Biochemist: The target is polynucleotide 3'-phosphatase ZDP from Hibiscus syriacus, possibly just one domain of it.

Target: MSTKIVAEYAKSGRSSCKKCGNAITAQALRLGLVSRDARGFDMTKWHHLDCFAGKIDSVDGIKGFDTLKGVDQEALKNLADGSIKSTKQMRQN

Starting minibinder: SYYERKRLEELLDKILRSKRLRMRFLRRMLRRLKGVLSEDDLYVLRFLINNSDPDGDNVYNFAQHVRRKYYRPFEEFMEETEEVFEKLVEAEQ

In silico complex, binder last:
Amino acid sequence: MSTKIVAEYAKSGRSSCKKCGNAITAQALRLGLVSRDARGFDMTKWHHLDCFAGKIDSVDGIKGFDTLKGVDQEALKNLADGSIKSTKQMRQN
Amino acid sequence: SYYERKRLEELLDKILRSKRLRMRFLRRMLRRLKGVLSEDDLYVLRFLINNSDPDGDNVYNFAQHVRRKYYRPFEEFMEETEEVFEKLVEAEQ
């Protein structure tokens, strides 16, 4: 079983963020973990951009990354870079 | 028919935005359509019902799958369901 990461602008307001529990508004940038169960159907766990912190260390392999606006691509790159730096800093404190 | 479809889509959107109402919708779908749905589709429906927090977009995608595959039974189901859920949606607002 493999999990894919997707990025897109929300098509609806029907999703709730799996980290914070709050709604993801339509057209907001959202990050999804796509998993497949034993019967082979896909489920997506959606997250706000900031709520996805710590779940990626690079933007490589994110489906849909190239379709995003430039400012959002940069925000996602910064999120990935912050995750690496944050992990590296934990031991010092 | 266009006006009617638009109105049902808006109602479905309101139902599926609510964690509580989308679960009631799924349980109603199981009750009314279990004699119509294939074994594989029943598996997915029961899986969604047994999930503690099925995502609103996953439920929407499944509902659209059922609409496409079982058009007449789904249309009848939605017609019967509309009156009940319009009241429930109003009560939550």

Structural biologist: All structures and binding outcomes here are computed, and none has been measured.

Biochemist: In the binder's third helix, V44 rests on target F41, and F47 on target M43. With V44->F and F47->K, how would it fare against the start?

Structural biologist: Likely better, so this becomes the current lead. F44 stays on F41, while K47 lies against target D37, F41 and M43. Lysine's carbon chain can preserve nonpolar contact while its tip forms a salt bridge with D37, though either change could account for the gain.

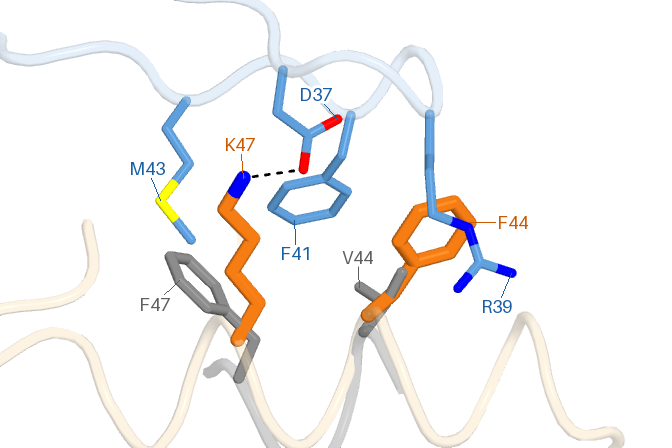
F47->K and V44->F beside target D37, R39, F41 and M43, with old side chains gray, new ones orange and target residues blue. Throughout, dashed lines are the polar contacts of just the one model drawn; the discussion ignores those that don't recur across predictions.

Biochemist: Binder K19, in helix two, grazes target S16 and G21; G56, in helix four, grazes target R14 and S15. How does the K19->I, G56->I variant compare?

Structural biologist: It is predicted to fare far worse, with no reliable placement on the target. A branched side chain may not fit where glycine sat, but K19->I could also be responsible.

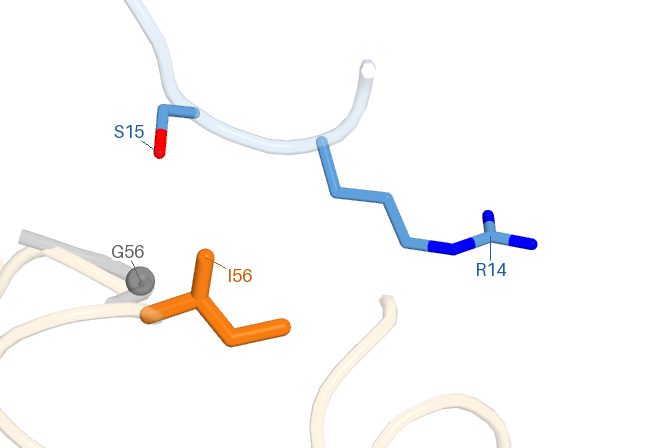
G56->I near target R14 and S15.

Biochemist: L16, in the binder's first helix, leans on target R14, and F44 on target F41. True or false: L16->K with F44->M weakens binding.

Structural biologist: True, and greatly, in the prediction. No convincing complex emerges. Lysine would put a positive charge beside R14, so repulsion is one possibility.

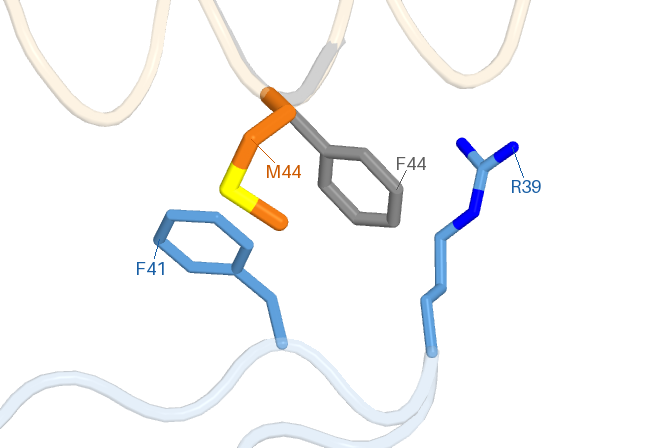
F44->M laid onto the earlier design's pose, with target R39 and F41.

Biochemist: In helix four, binder N58 hydrogen-bonds to the backbone of target D42 and T44, and Y60 lies against target R14. Is N58->D with Y60->H deleterious?

Structural biologist: No, it is predicted to be advantageous, and both changes enter the current lead. D58 keeps the T44 bond, and H60 adds a hydrogen bond to its contact with R14. That bond may help, as may extra negative charge near a basic patch.

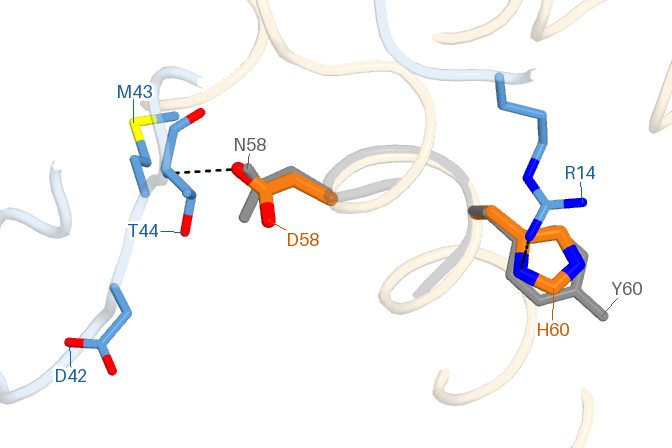
N58->D and Y60->H with target R14, D42, M43 and T44.

Biochemist: Binder D13, in helix one, pairs with target R14. Y43, in helix three, hydrogen-bonds to target D37 and touches R39 and F41. How would D13->E with Y43->F fare?

Structural biologist: Likely worse than the current lead. E13 preserves the salt bridge, but F43 touches only R39. Without its hydroxyl the ring cannot bond to D37, which probably explains the loss.

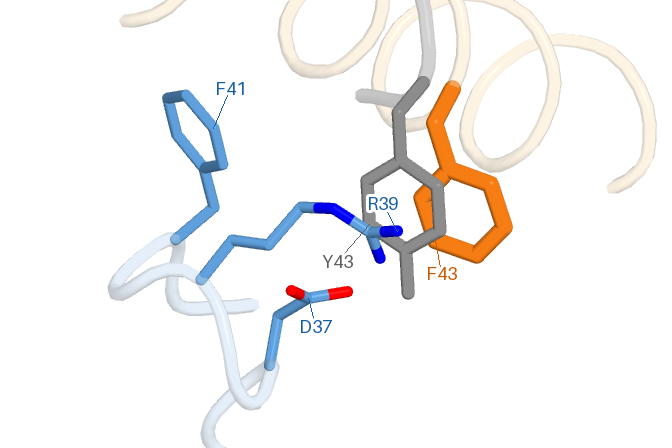
Y43->F with target D37, R39 and F41.

Biochemist: Binder D57, in helix four, hydrogen-bonds to target S12 and S15 and forms salt bridges with R14 and R30. What about D57->S, plus Y43->E at the residue bonded to target D37?

Structural biologist: That fares far worse in the model. S57 bonds to target S15 and W46 but loses the salt bridges, and E43 contacts only R39. Removing an acid from between arginines and adding one near D37 could both hurt.

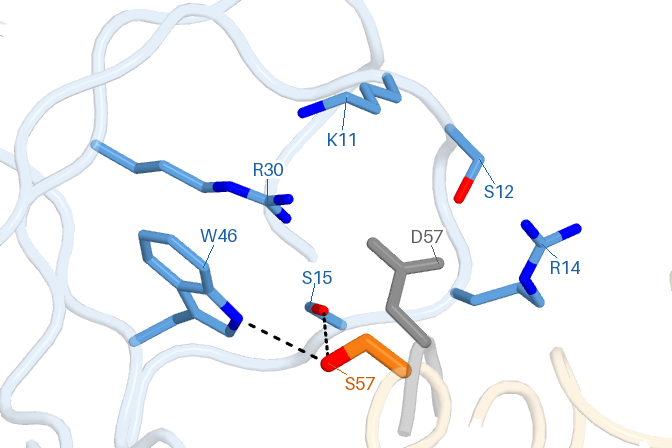
D57->S with target K11, S12, R14, S15, R30 and W46.

Biochemist: In a binder loop, N51 sits against target M43, and P54 brushes target K18. True or false: N51->V with P54->H binds less well.

Structural biologist: True, as predicted. V51 hardly reaches M43, and H54 finds no lasting partner. Losing proline's rigidity or adding a branched residue may reshape the loop.

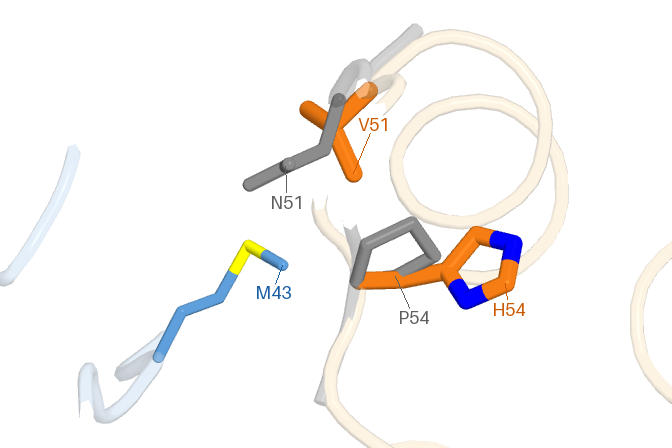
N51->V and P54->H with target M43.

Biochemist: Binder R17, in helix one, touches target G13 and R14 and bonds to the G13 backbone; H60 bonds to R14. Is R17->Y with H60->E deleterious?

Structural biologist: Yes, severely, by the prediction. Y17 still touches both residues, and E60 makes a salt bridge with R14. Binder R22 and D58 lose their bonds to the target backbone, but the contacts don't clearly explain so large a drop.

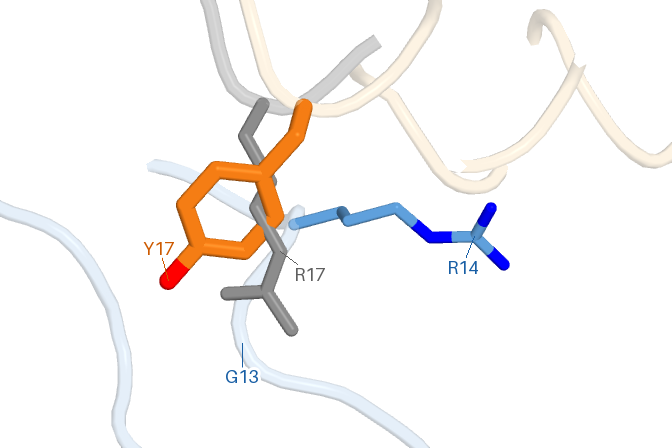
R17->Y with target G13 and R14.

Biochemist: Suppose the binder carries R17->S, at that G13 contact, and D58->N, at the bond to target T44. How would it fare?

Structural biologist: Likely far worse. S17 scarcely reaches R14, while N58 keeps the T44 bond. Either the lost reach at 17 or the lost charge at 58 could matter.

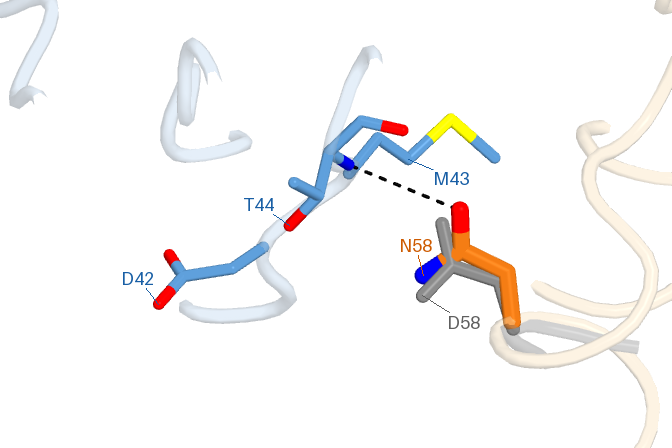
D58->N with target D42, M43 and T44.

Biochemist: Binder F44 now covers target F41 and M43, and R17 still meets G13 and R14. How does R17->M with F44->M compare?

Structural biologist: About equally in the model, so the current lead stays. M17 touches G13 and R14 without the hydrogen bond, and M44 stays on F41. Since methionine is tolerated at 44 here, L16->K looks the likelier cause of the earlier collapse.

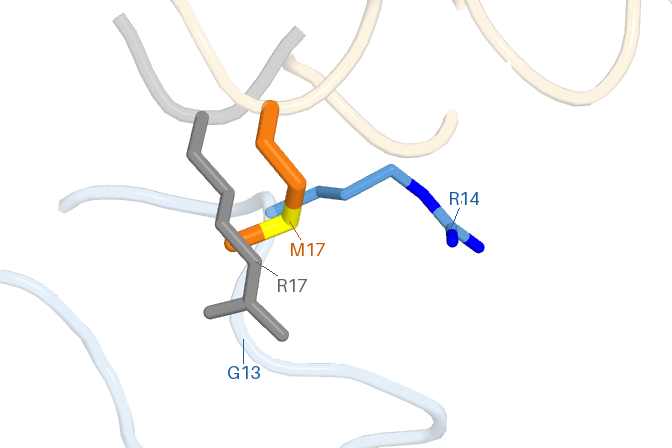
R17->M with target G13 and R14.

Biochemist: True or false: L16->F, where the binder leans on target R14, with Y43->H, where it bonds to target D37, weakens binding.

Structural biologist: False; predicted binding is about as good, and the current lead stands. F16 lies on R14, and H43 retains the D37 bond and R39 contact. Phenylalanine and glutamate lacked that bond, suggesting that position 43 needs a hydrogen-bond donor.

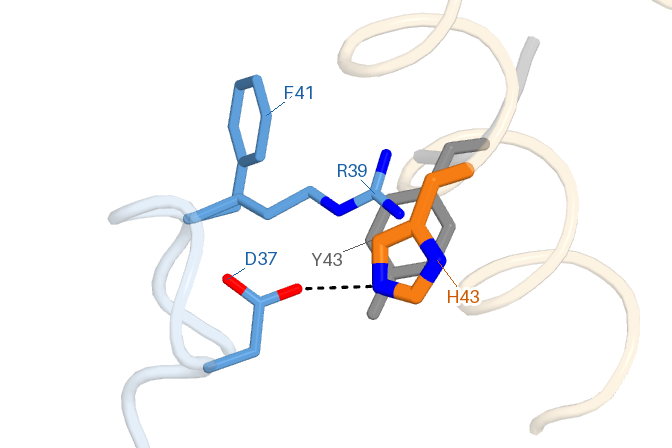
Y43->H with target D37, R39 and F41.

Biochemist: Is D13->K, at the binder's salt bridge to target R14, deleterious together with F44->R, over target F41 and M43?

Structural biologist: No, it is predicted to be neutral and isn't kept. K13 makes no stable contact, so that salt bridge seems dispensable. R44 still rests on F41, presumably using its long carbon chain.

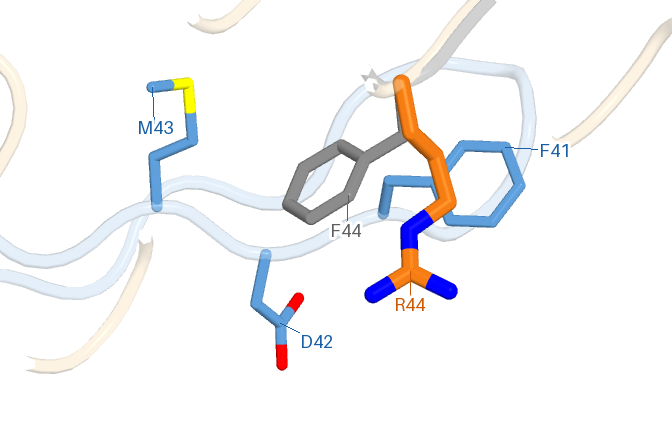
F44->R with target F41, D42 and M43.

Biochemist: Binder E39, in helix three, skims target R39, and D57 bridges target R14 and R30. How would E39->Q with D57->N fare?

Structural biologist: Likely far worse, with no dependable docking. Both changes turn acids into amides, but D57 is much more engaged. I suspect its charge matters, since asparagine has nearly the same shape.

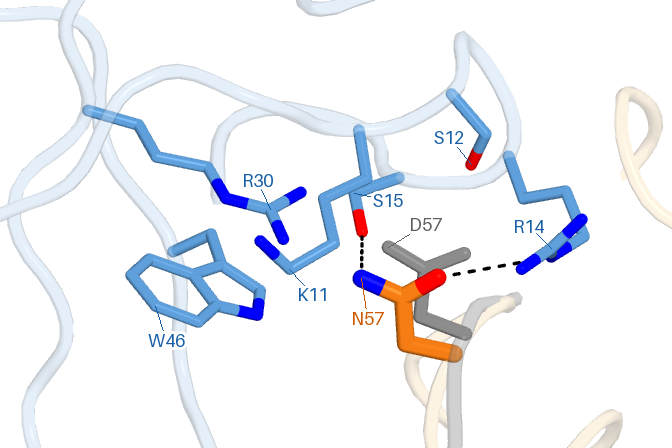
D57->N with target K11, S12, R14, S15, R30 and W46.

Biochemist: Binder R22, in helix two, bonds to the backbone of target R14; L48, in helix three, contacts target M43. How does R22->Y with L48->I compare?

Structural biologist: It fares far worse in the prediction. Y22 has no persistent partner, I48 only grazes M43, and the binder's first helix loses several contacts. Loosening both patches together may be the cost.

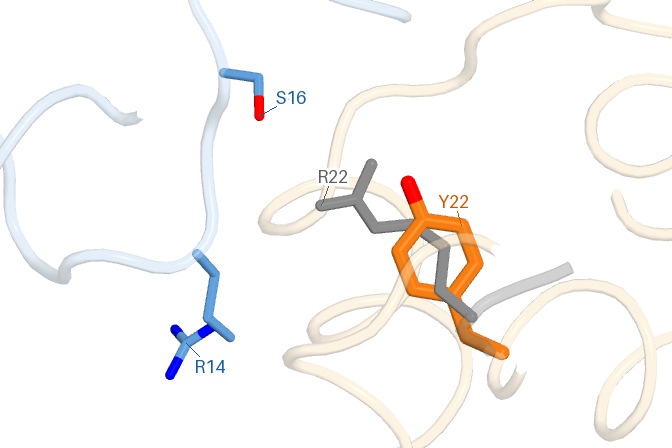
R22->Y with target R14 and S16.

Biochemist: True or false: R17->A, at the contact with target G13 and R14, plus D57->E, between the target's arginines, weakens binding.

Structural biologist: False; modelled binding is about the same, leaving the current lead in place. E57 keeps the bonds to target S12 and S15 and the R30 salt bridge, and bonds to the R14 backbone, so another acid seems to serve. A17 has no steady contact, which shifts suspicion for the earlier losses toward H60->E and D58->N.

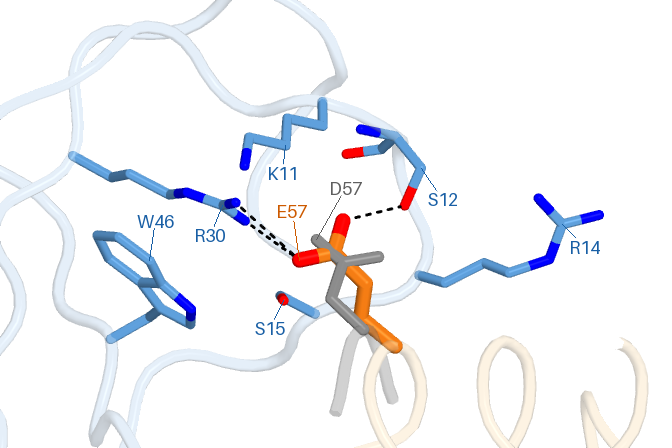
D57->E with target K11, S12, R14, S15, R30 and W46.

Biochemist: In the binder's loop, N51 touches target M43, while S52 has no regular partner. Is N51->D with S52->E deleterious?

Structural biologist: No, it is predicted to help, and becomes the current lead. D51 stays on M43, E52 remains free, and binder D55 gains contact with target W46. Neither new acid forms a salt bridge, so longer-range attraction or a better loop shape may be responsible.

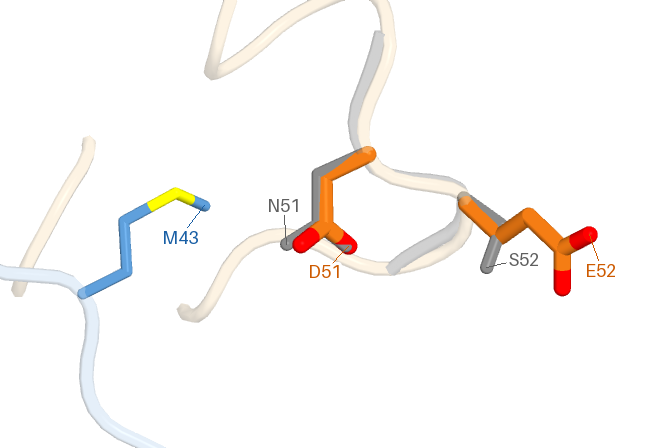
N51->D and S52->E with target M43.

Biochemist: Binder D57 bonds to the target's serines and arginines, and D58 to the T44 backbone. How would D57->V with D58->N fare?

Structural biologist: Likely far worse, with no credible bound arrangement. Valine can make none of D57's polar side-chain bonds, and losing both charges probably compounds that.

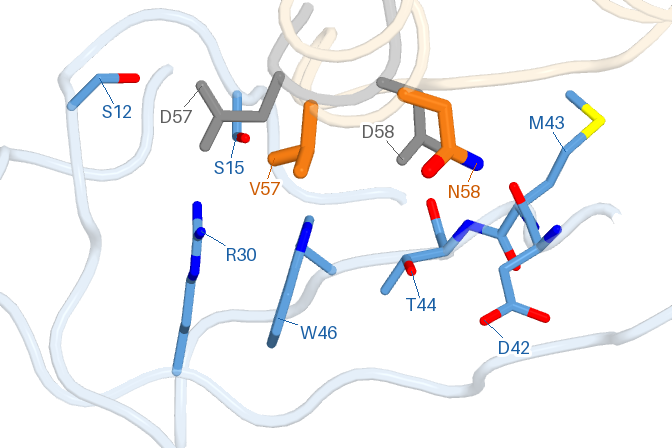
D58->N and D57->V laid onto the earlier design's pose, with target S12, S15, R30, D42, M43, T44 and W46.

Biochemist: Which design is best overall?

Structural biologist: The one carrying V44->F, F47->K, N51->D, S52->E, N58->D and Y60->H. It has a confidently modelled interface and is predicted to bind far better than the start.

Final design: SYYERKRLEELLDKILRSKRLRMRFLRRMLRRLKGVLSEDDLYFLRKLINDEDPDGDDVHNFAQHVRRKYYRPFEEFMEETEEVFEKLVEAEQ

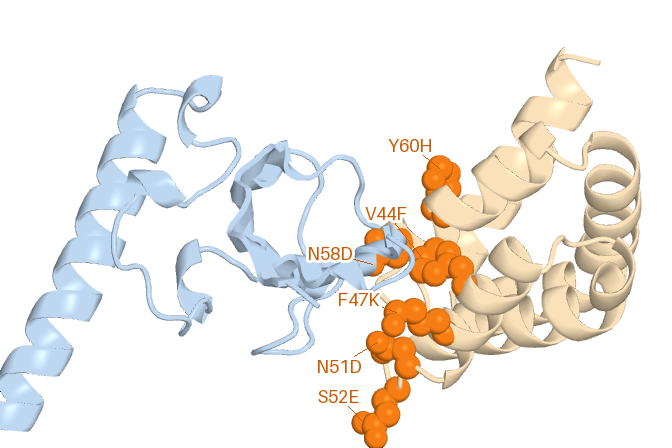
The final complex, target pale blue and binder pale orange, with side chains that differ from the start as orange spheres.

Biochemist: What does this target want from a binder?

Structural biologist: The predictions favor an acid at binder position 57, aspartate or glutamate, facing target S12, R14, S15 and R30. Around it they favor D58 at the T44 backbone, H60 and R22 at R14, and an acidic loop spanning 51 to 55.

Along target D37, F41 and M43, they favor a hydrogen-bond donor at binder 43, lysine at 47, and a large side chain at 44. Leucine or phenylalanine suits binder 16, while 13 and 17 appear forgiving.

They argue most consistently against removing the charge at 57, and also against losing it at 58, dropping the donor at 43, or placing lysine at 16. Isoleucine at 56 and glutamate at 60 are suspect too. Because every variant paired two changes, each preference remains an inference.